Mutating a minibinder against an Hpt domain

The target is an Hpt domain-containing protein from a Pseudomonadota bacterium.

Target sequence: MHKGILDAEIVQGLVDLETDGSPGLIAELLALLQDSAPQAFDAIATGIARADAPAVSSAAHSLKSSFANLGATDLSRVCMEIEQGARRGDLGGAAERLGELKAGFPAVEQALRELTLSLAK

Starting binder sequence: SDEERRLKRLIRQLFERFKAFRRRTARGGNEEDRELSQEDKDDFFGALFLYLQFLIERRREEREEERER

Folding the sequences together gives this model.
């Protein structure tokens, strides 16, 4: 049980899907996240540097959805804060929030990896 | 329950197409398949989102029904 890193109800839903006819589902979702998250982090950083609030909002929104679907609700909430601030034209604090995303992302990766290994057995 | 089964079947079908796309792309796949893959990605994640929201909402409704009885 990956308490505090991944939402237990979302994890159970993903496990139910994978064990009921979708083998490899969670590993594929993790691979997609590992592919897309660094790009989103870079897009947010670039948008902050250029004061491009729409670009920041768009990248944060996409990342928010990805984290939510995989049970990383704490990081999804951080993405929502960046998105909502950027929608107001306010990028204050976005760099700190981005740092929080980058710091928390490895734990999410590890939790999802452990989950995929437990299902492969 | 019927909606849950329908969403599971839909997600399974979309996931198989998604896996086939990833295998082709990883081996230097056809560029034309990228447009088809984007629609499949959107459908897949949309169905996944609906399924997860359905489960969360159903449990909330079941707890409310127990409280009202």
């Amino acid at each position: 049980m990956h308490k505090g890193i991944l939402d237990a109800e979302i994890v159970q839903g993903l496990v139910d899907l994978e064990t009921d006819g979708s083998p490899g589902l969670i590993a594929e979702l993790l691979a997609l996240l590992q592919d897309s998250a660094p790009q989103a982090f870079d897009a947010i950083a670039t948008g902050i540097a250029r004061a491009d609030a729409p670009a920041v909002s768009s990248a944060a929104h996409s990342l928010k959805s990805s984290f939510a679907n995989l049970g990383a609700t704490d990081l999804s909430r951080v993405c929502m804060e960046i998105e909502q601030g950027a929608r107001r034209g306010d990028l204050g604090g976005a760099a700190e929030r981005l740092g929080e995303l980058k710091a928390g992302f490895p734990a999410v990766e590890q939790a999802l990896r452990e989950l995929t290994l437990s299902l492969a057995k | 329950s019927d909606e849950e089964r329908r969403l599971k079947r839909l997600i399974r079908q979309l996931f198989e197409r998604f896996k086939a796309f990833r295998r082709r792309t990883a081996r230097g796949g056809n560029e034309e398949d990228r447009e088809l893959s984007q629609e499949d990605k959107d459908d897949f994640f949309g169905a996944l989102f609906l399924y997860l929201q359905f489960l969360i909402e159903r449990r909330r409704e079941e707890r409310e029904e127990e409280r009202e009885r």

All structures and outcomes described here are computed, and none has been measured.

What does F15Q/F18E/R22D/Y51L do to the starting binder? Its Phe15 lies against target Ser22, Gly24, Leu25 and Glu28, Phe18 against Leu32 and Tyr51 against Leu17, while Arg22 pairs with Glu28. The combination is predicted to be damaging, and the start is retained. The variant cannot be placed reliably on the target, but losing aromatic rings and bringing acids near Glu28 are plausible causes.

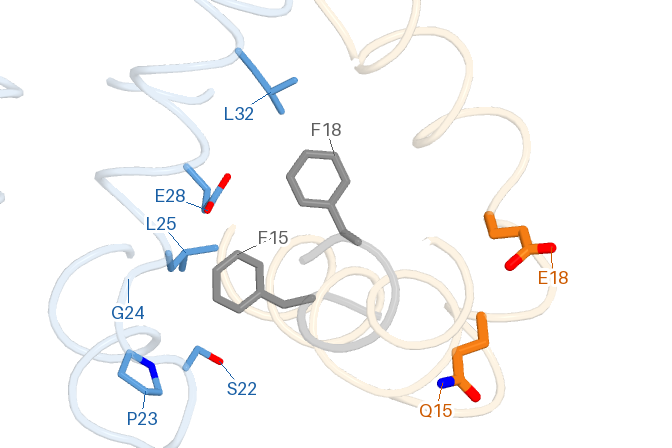
F15Q and F18E overlaid on the earlier pose near target Leu25, Glu28 and Leu32, with old side chains gray, new ones orange and target residues blue. Each close-up shows one of several predicted models, with close polar atoms joined by dashes; some don't hold up in repeat predictions, and the text doesn't count them.

How does F45L/F49A fare? On the binder's second helix, Phe45 rests on target Leu29 and Leu32, and Phe49 grazes Asn69. The pair outperforms the start in silico and becomes the best design so far. Leu45 only brushes these three target residues, and Ala49 still grazes Asn69. Less bulk may let the helix settle more comfortably.

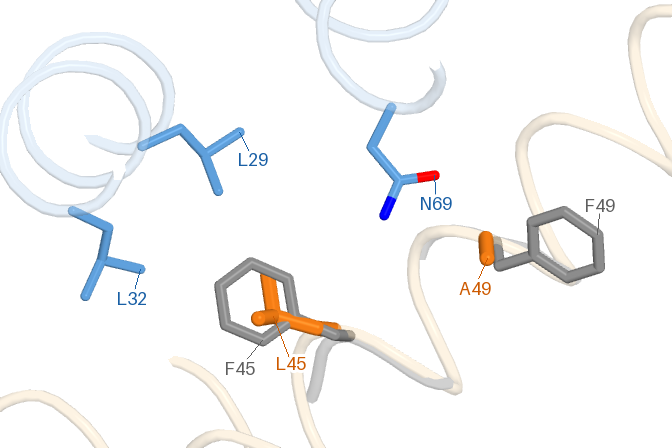
F45L and F49A beside target Leu29, Leu32 and Asn69.

What follows from K19M/E65P? Binder Lys19 leans on target Glu28, while Glu65 has no lasting target contact. The mutations are predicted to be tolerated, with no clear gain, and are not kept. Met19 takes over the packing on Glu28, and Pro65 makes no contact. Small gains around target Glu28 and Asp20 may offset the loss of binder Arg59's hydrogen bond to the Glu9 backbone.

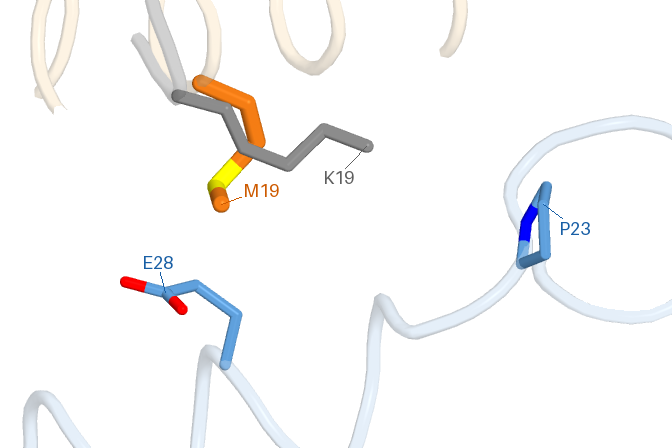
K19M near target Pro23 and Glu28.

What happens with I11T/F18Y/L52N? Binder Ile11 touches target Leu17, Phe18 touches Leu32, and Leu52 sits among Ile10, Gly13, Leu14 and Asn69. Predicted binding is improved, and all three are carried forward. Thr11 stays on Leu17, Tyr18 hydrogen-bonds to Glu28, and Asn52 keeps Ile10 while bonding to the Asn69 backbone. These new bonds may outweigh those that binder Arg59 and Arg63 lose with target Glu9, though no mutation is tested alone.

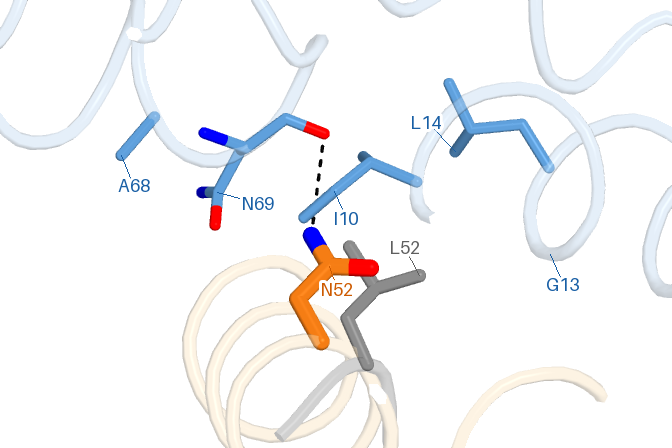
L52N among target Ile10, Gly13, Leu14 and Asn69.

What is the effect of K8Q/Y18F/L55F/R58K? Binder Lys8 lies on target Leu17 and forms a salt bridge with Asp20, Tyr18 bonds to Glu28, Leu55 skims Glu9 and Gly13, and Arg58 pairs with Glu9. The set is computed to be strongly unfavorable and is dropped. Gln8 retains only Leu17, Phe18 returns to Leu32, and Lys58 disengages. Phe55 gains packing on Gly13, which probably cannot repay the lost links to the target's acids.

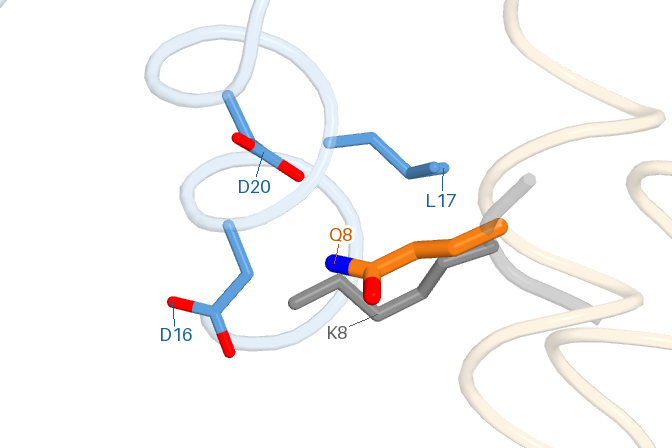
K8Q near target Asp16, Leu17 and Asp20.

How does T11V/F44Y compare? Binder Thr11 meets target Leu17, and Phe44 covers Leu25 and Leu29. The variant underperforms the best design so far in silico and is set aside. Val11 keeps its contact, and Tyr44 also reaches Leu32, so the contacts offer no clear explanation. A hydroxyl among leucines may be costly to bury.

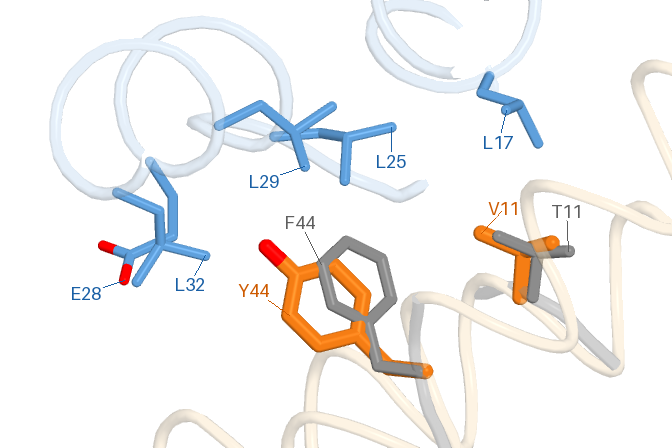
F44Y and T11V with target Leu17, Leu25, Leu29 and Leu32.

What comes of R22K/R23A? On the binder's first helix, Arg22 forms a salt bridge with target Glu28, and Arg23 has no stable partner on the target. The pair is predicted to be advantageous and is adopted. Lys22 preserves the bridge, and Ala23 remains out of contact. The gain is not evident from the interface, although alanine's liking for helices could contribute.

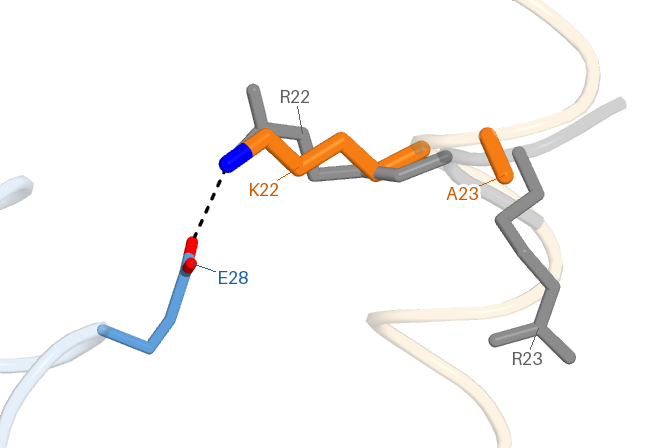
R22K and R23A near target Glu28.

What does K19M/E31A do? Binder Lys19 now only grazes target Pro23, and Glu31 does not engage the target. The result is computed to be favorable, and both mutations are kept. Met19 lies against Glu28, while binder Tyr18 gives up a contact with Leu32. Since K19M brings no clear gain alongside E65P, the benefit may depend on the intervening mutations or on Ala31, which makes no target contact.

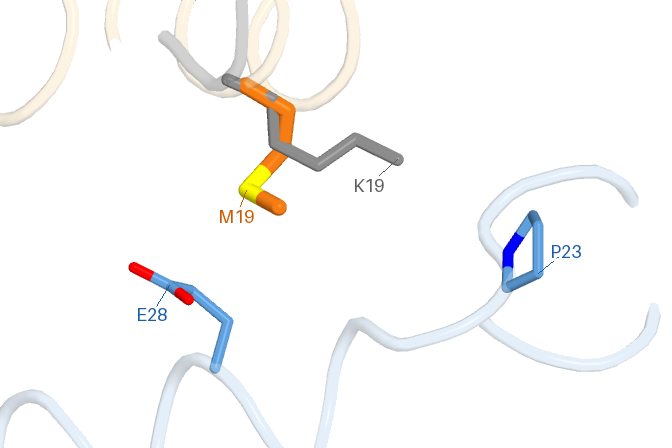
K19M beside target Pro23 and Glu28.

How does the design respond to K22R/F44I/L45W/A49H? Binder Lys22 pairs with target Glu28, Phe44 covers Leu25 and Leu29, Leu45 brushes Leu29, Leu32 and Asn69, and Ala49 skims Asn69. Predicted binding is greatly reduced, and the set is discarded. Arg22 keeps the bridge and His49 stays marginal. Trp45 spreads over Leu29, Leu32, Ser66, Asn69 and Leu70, but Ile44 hardly reaches Leu29, and binder Leu48 and Asn52 lose Leu29 and Ile10, respectively. The large ring may gain its contacts at its neighbors' expense.

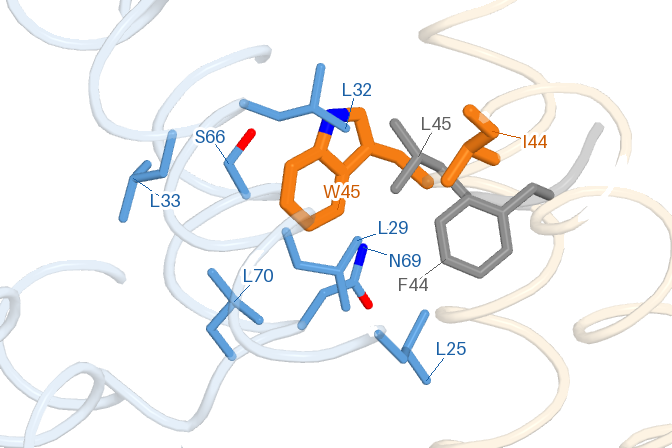
L45W and F44I with target Leu25, Leu29, Leu32, Ser66, Asn69 and Leu70.

What about D2P/L10R/S37E/D43N? None of these binder residues is in regular contact with the target. The variant outperforms the best design so far in silico and replaces it. The new residues also stay clear, so contacts do not explain the gain. A shift toward positive charge might suit this acidic target.

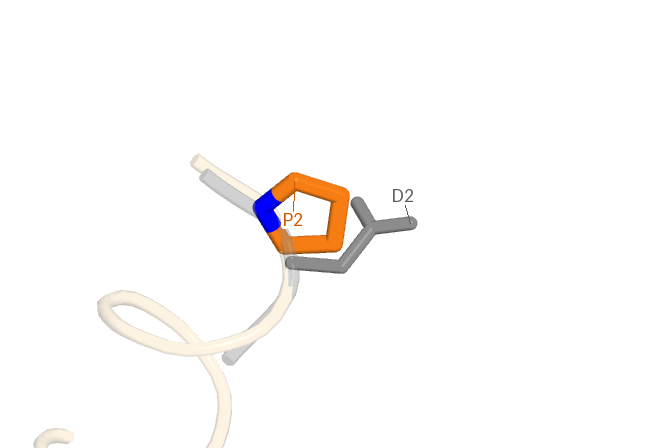
D2P, with no target residue close enough to draw.

Where does Y18R/R59K lead? Binder Tyr18 lies against target Glu28 and hydrogen-bonds to it, while Arg59 pairs with Asp7 and rests on Glu9. The change is predicted to be damaging and is not retained. Arg18 forms a salt bridge with Glu28, but Lys59 loses Asp7 and scarcely meets Glu9. Arginine's reach at 59 or the ring at 18 may matter more than the new charge pair.

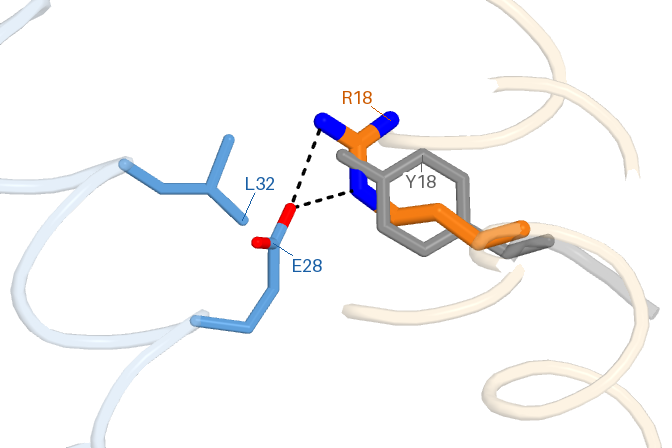
Y18R near target Glu28 and Leu32.

What results from L45F/R58G? Binder Leu45 lightly touches target Leu29 and Asn69, and Arg58 forms a salt bridge with Glu9. The pair underperforms by a wide margin in silico and is left behind. Phe45 presses on Leu29, Leu32 and Asn69, yet binder Leu48 loses Leu29 and Phe15 loses Gly24. Crowding is a possible cause, as is Gly58, which gives up the bridge and may loosen the helix.

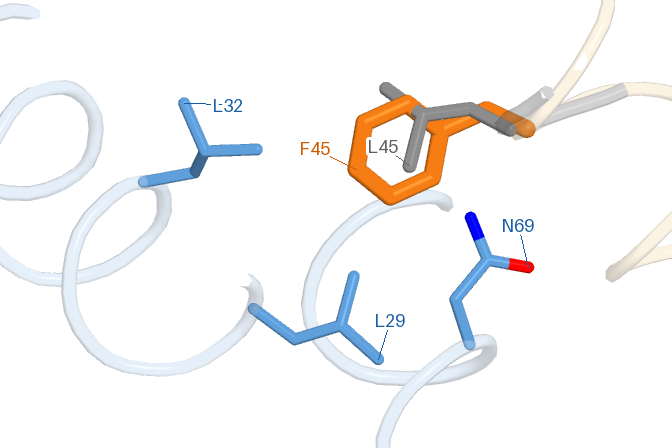
L45F with target Leu29, Leu32 and Asn69.

How does R12V/L45Y/L48F/L55R turn out? Binder Arg12 rests on target Gly21, Leu45 brushes Leu29 and Asn69, Leu48 sits on Leu14, Leu29 and Asn69, and Leu55 skims Glu9 and Gly13. The set is computed to be highly unfavorable and is rejected. Val12 makes only glancing contacts, Tyr45 lies on Leu29 and Asn69, Phe48 trades Leu29 for Ile10, Gly13 and Leu17, and Arg55 bonds to the Glu9 backbone. Binder Tyr18 and Phe15 lose Glu28 and Gly24, respectively, suggesting that bulk on the second helix displaces the first.

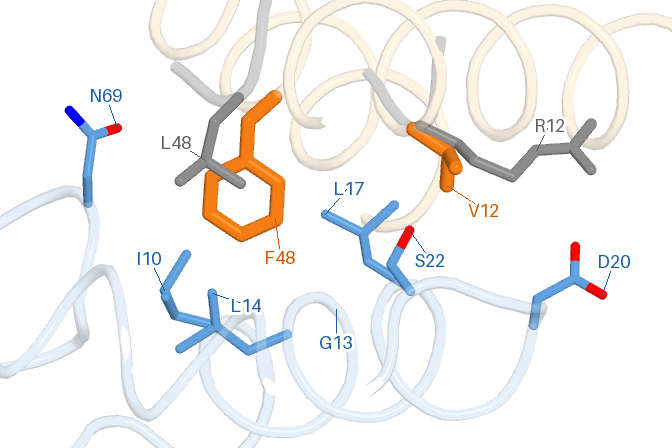
L48F and R12V with target Ile10, Gly13, Leu14, Leu17, Ser22 and Asn69.

What does F21Q/E61R bring? Neither binder Phe21 nor Glu61 has a lasting target contact. Predicted binding is improved, and both mutations join the best design so far. Gln21 and Arg61 also remain outside the interface, so any benefit is presumably indirect, perhaps through overall charge or the binder's own fold.

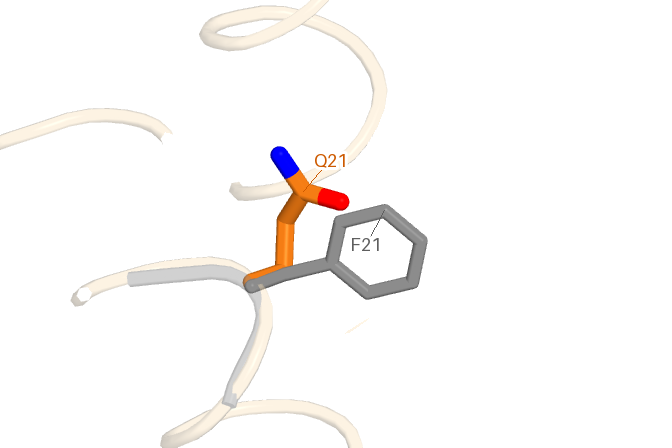
F21Q, with no target residue near enough to show.

What happens under K8W/K22H/L55Q? Binder Lys8 lies on target Leu17 and pairs with Asp20, Lys22 pairs with Glu28, and Leu55 grazes Glu9 and Gly13. The combination is predicted to be severely damaging and is not kept. Trp8 touches Leu17 and Asp20 but cannot form a salt bridge, His22 and Gln55 fall out of contact, and binder Asn52 loses Ile10. The missing charge pairs are a likely cause.

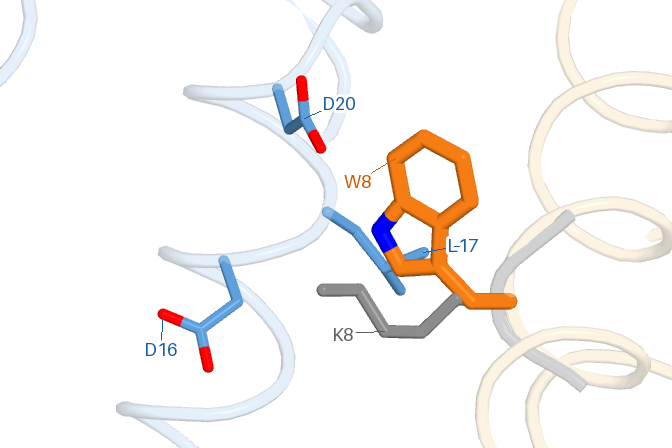
K8W beside target Asp16, Leu17 and Asp20.

How does K22Y/N52D perform? Binder Lys22 pairs with target Glu28, and Asn52 touches Ile10 while bonding to the Asn69 backbone. Predicted binding is reduced, so the best design so far stands. Tyr22 leaves the interface, and Asp52 keeps only Ile10. Aspartate lacks asparagine's side-chain hydrogen donor, which may explain the lost bond, though the missing salt bridge could matter as much.

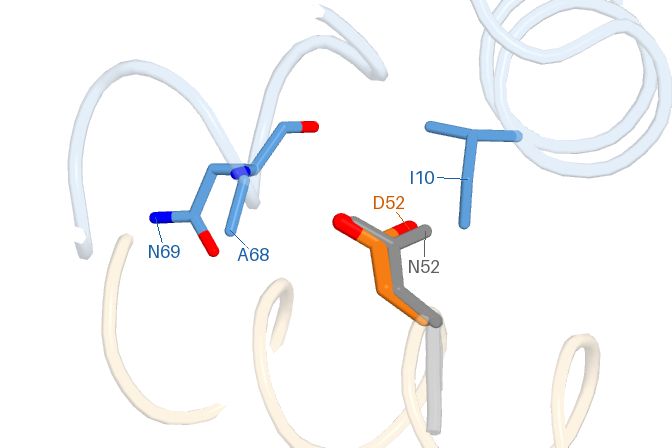
N52D near target Ile10, Ala68 and Asn69.

What is the outcome of F15P/R59H? Binder Phe15 spans target Ser22, Gly24, Leu25 and Glu28, and Arg59 pairs with Asp7 while resting on Glu9. The pair is computed to be very unfavorable and is dropped. Pro15 holds only Leu25, His59 bonds to Glu9 but loses Asp7, and binder Lys8 loses its bridge to Asp20. Proline removes a broad ring and probably distorts the first helix.

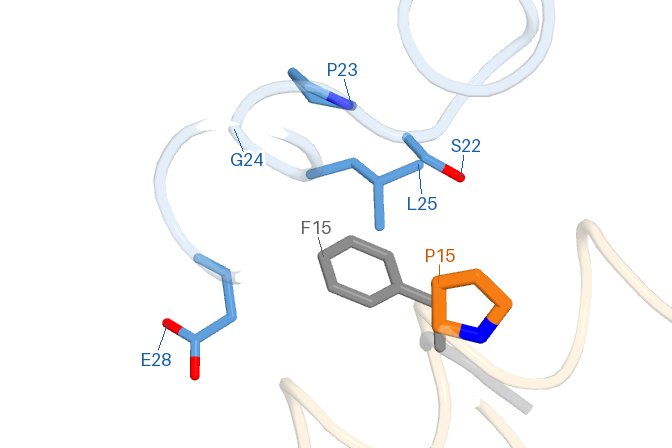
F15P with target Ser22, Gly24, Leu25 and Glu28.

The best design overall is the one completed by F21Q/E61R. It far outperforms the start in silico, and its interface is predicted with confidence.

Final binder sequence: SPEERRLKRRTRQLFERYMAQKARTARGGNAEDRELEQEDKDNFLGALALYNQFLIERRRREREEERER

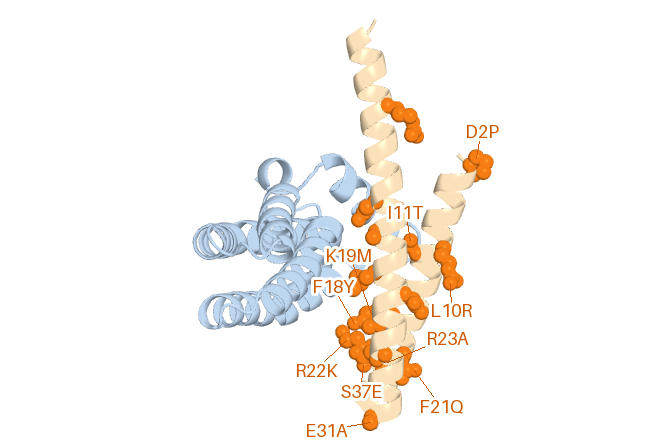
The final complex, with the target pale blue, the binder pale orange and side chains that differ from the start as orange spheres.

What does this target want from a binder? The predictions favor a hydrophobic center, with binder Phe15 over target Gly24 and Leu25, Phe44 on Leu25 and Leu29, Leu48 on Leu14 and Leu29, and Tyr51 and Thr11 on Leu17. Around it they favor long, positive side chains facing the target's acids: Lys8 to Asp20, Lys22 to Glu28, Arg58 to Glu9 and Arg59 to Asp7. The preferred design also has hydrogen bonds from binder Tyr18 to target Glu28, where Met19 packs too, and from binder Asn52 to the target's Asn69 backbone.

The predictions disfavor aromatic rings at binder position 45, replacing the rings at 15 and 44, an acid at 52, and giving up the salt bridges. Since every trial combines mutations, these preferences are inferred from patterns, and none is established for a single residue.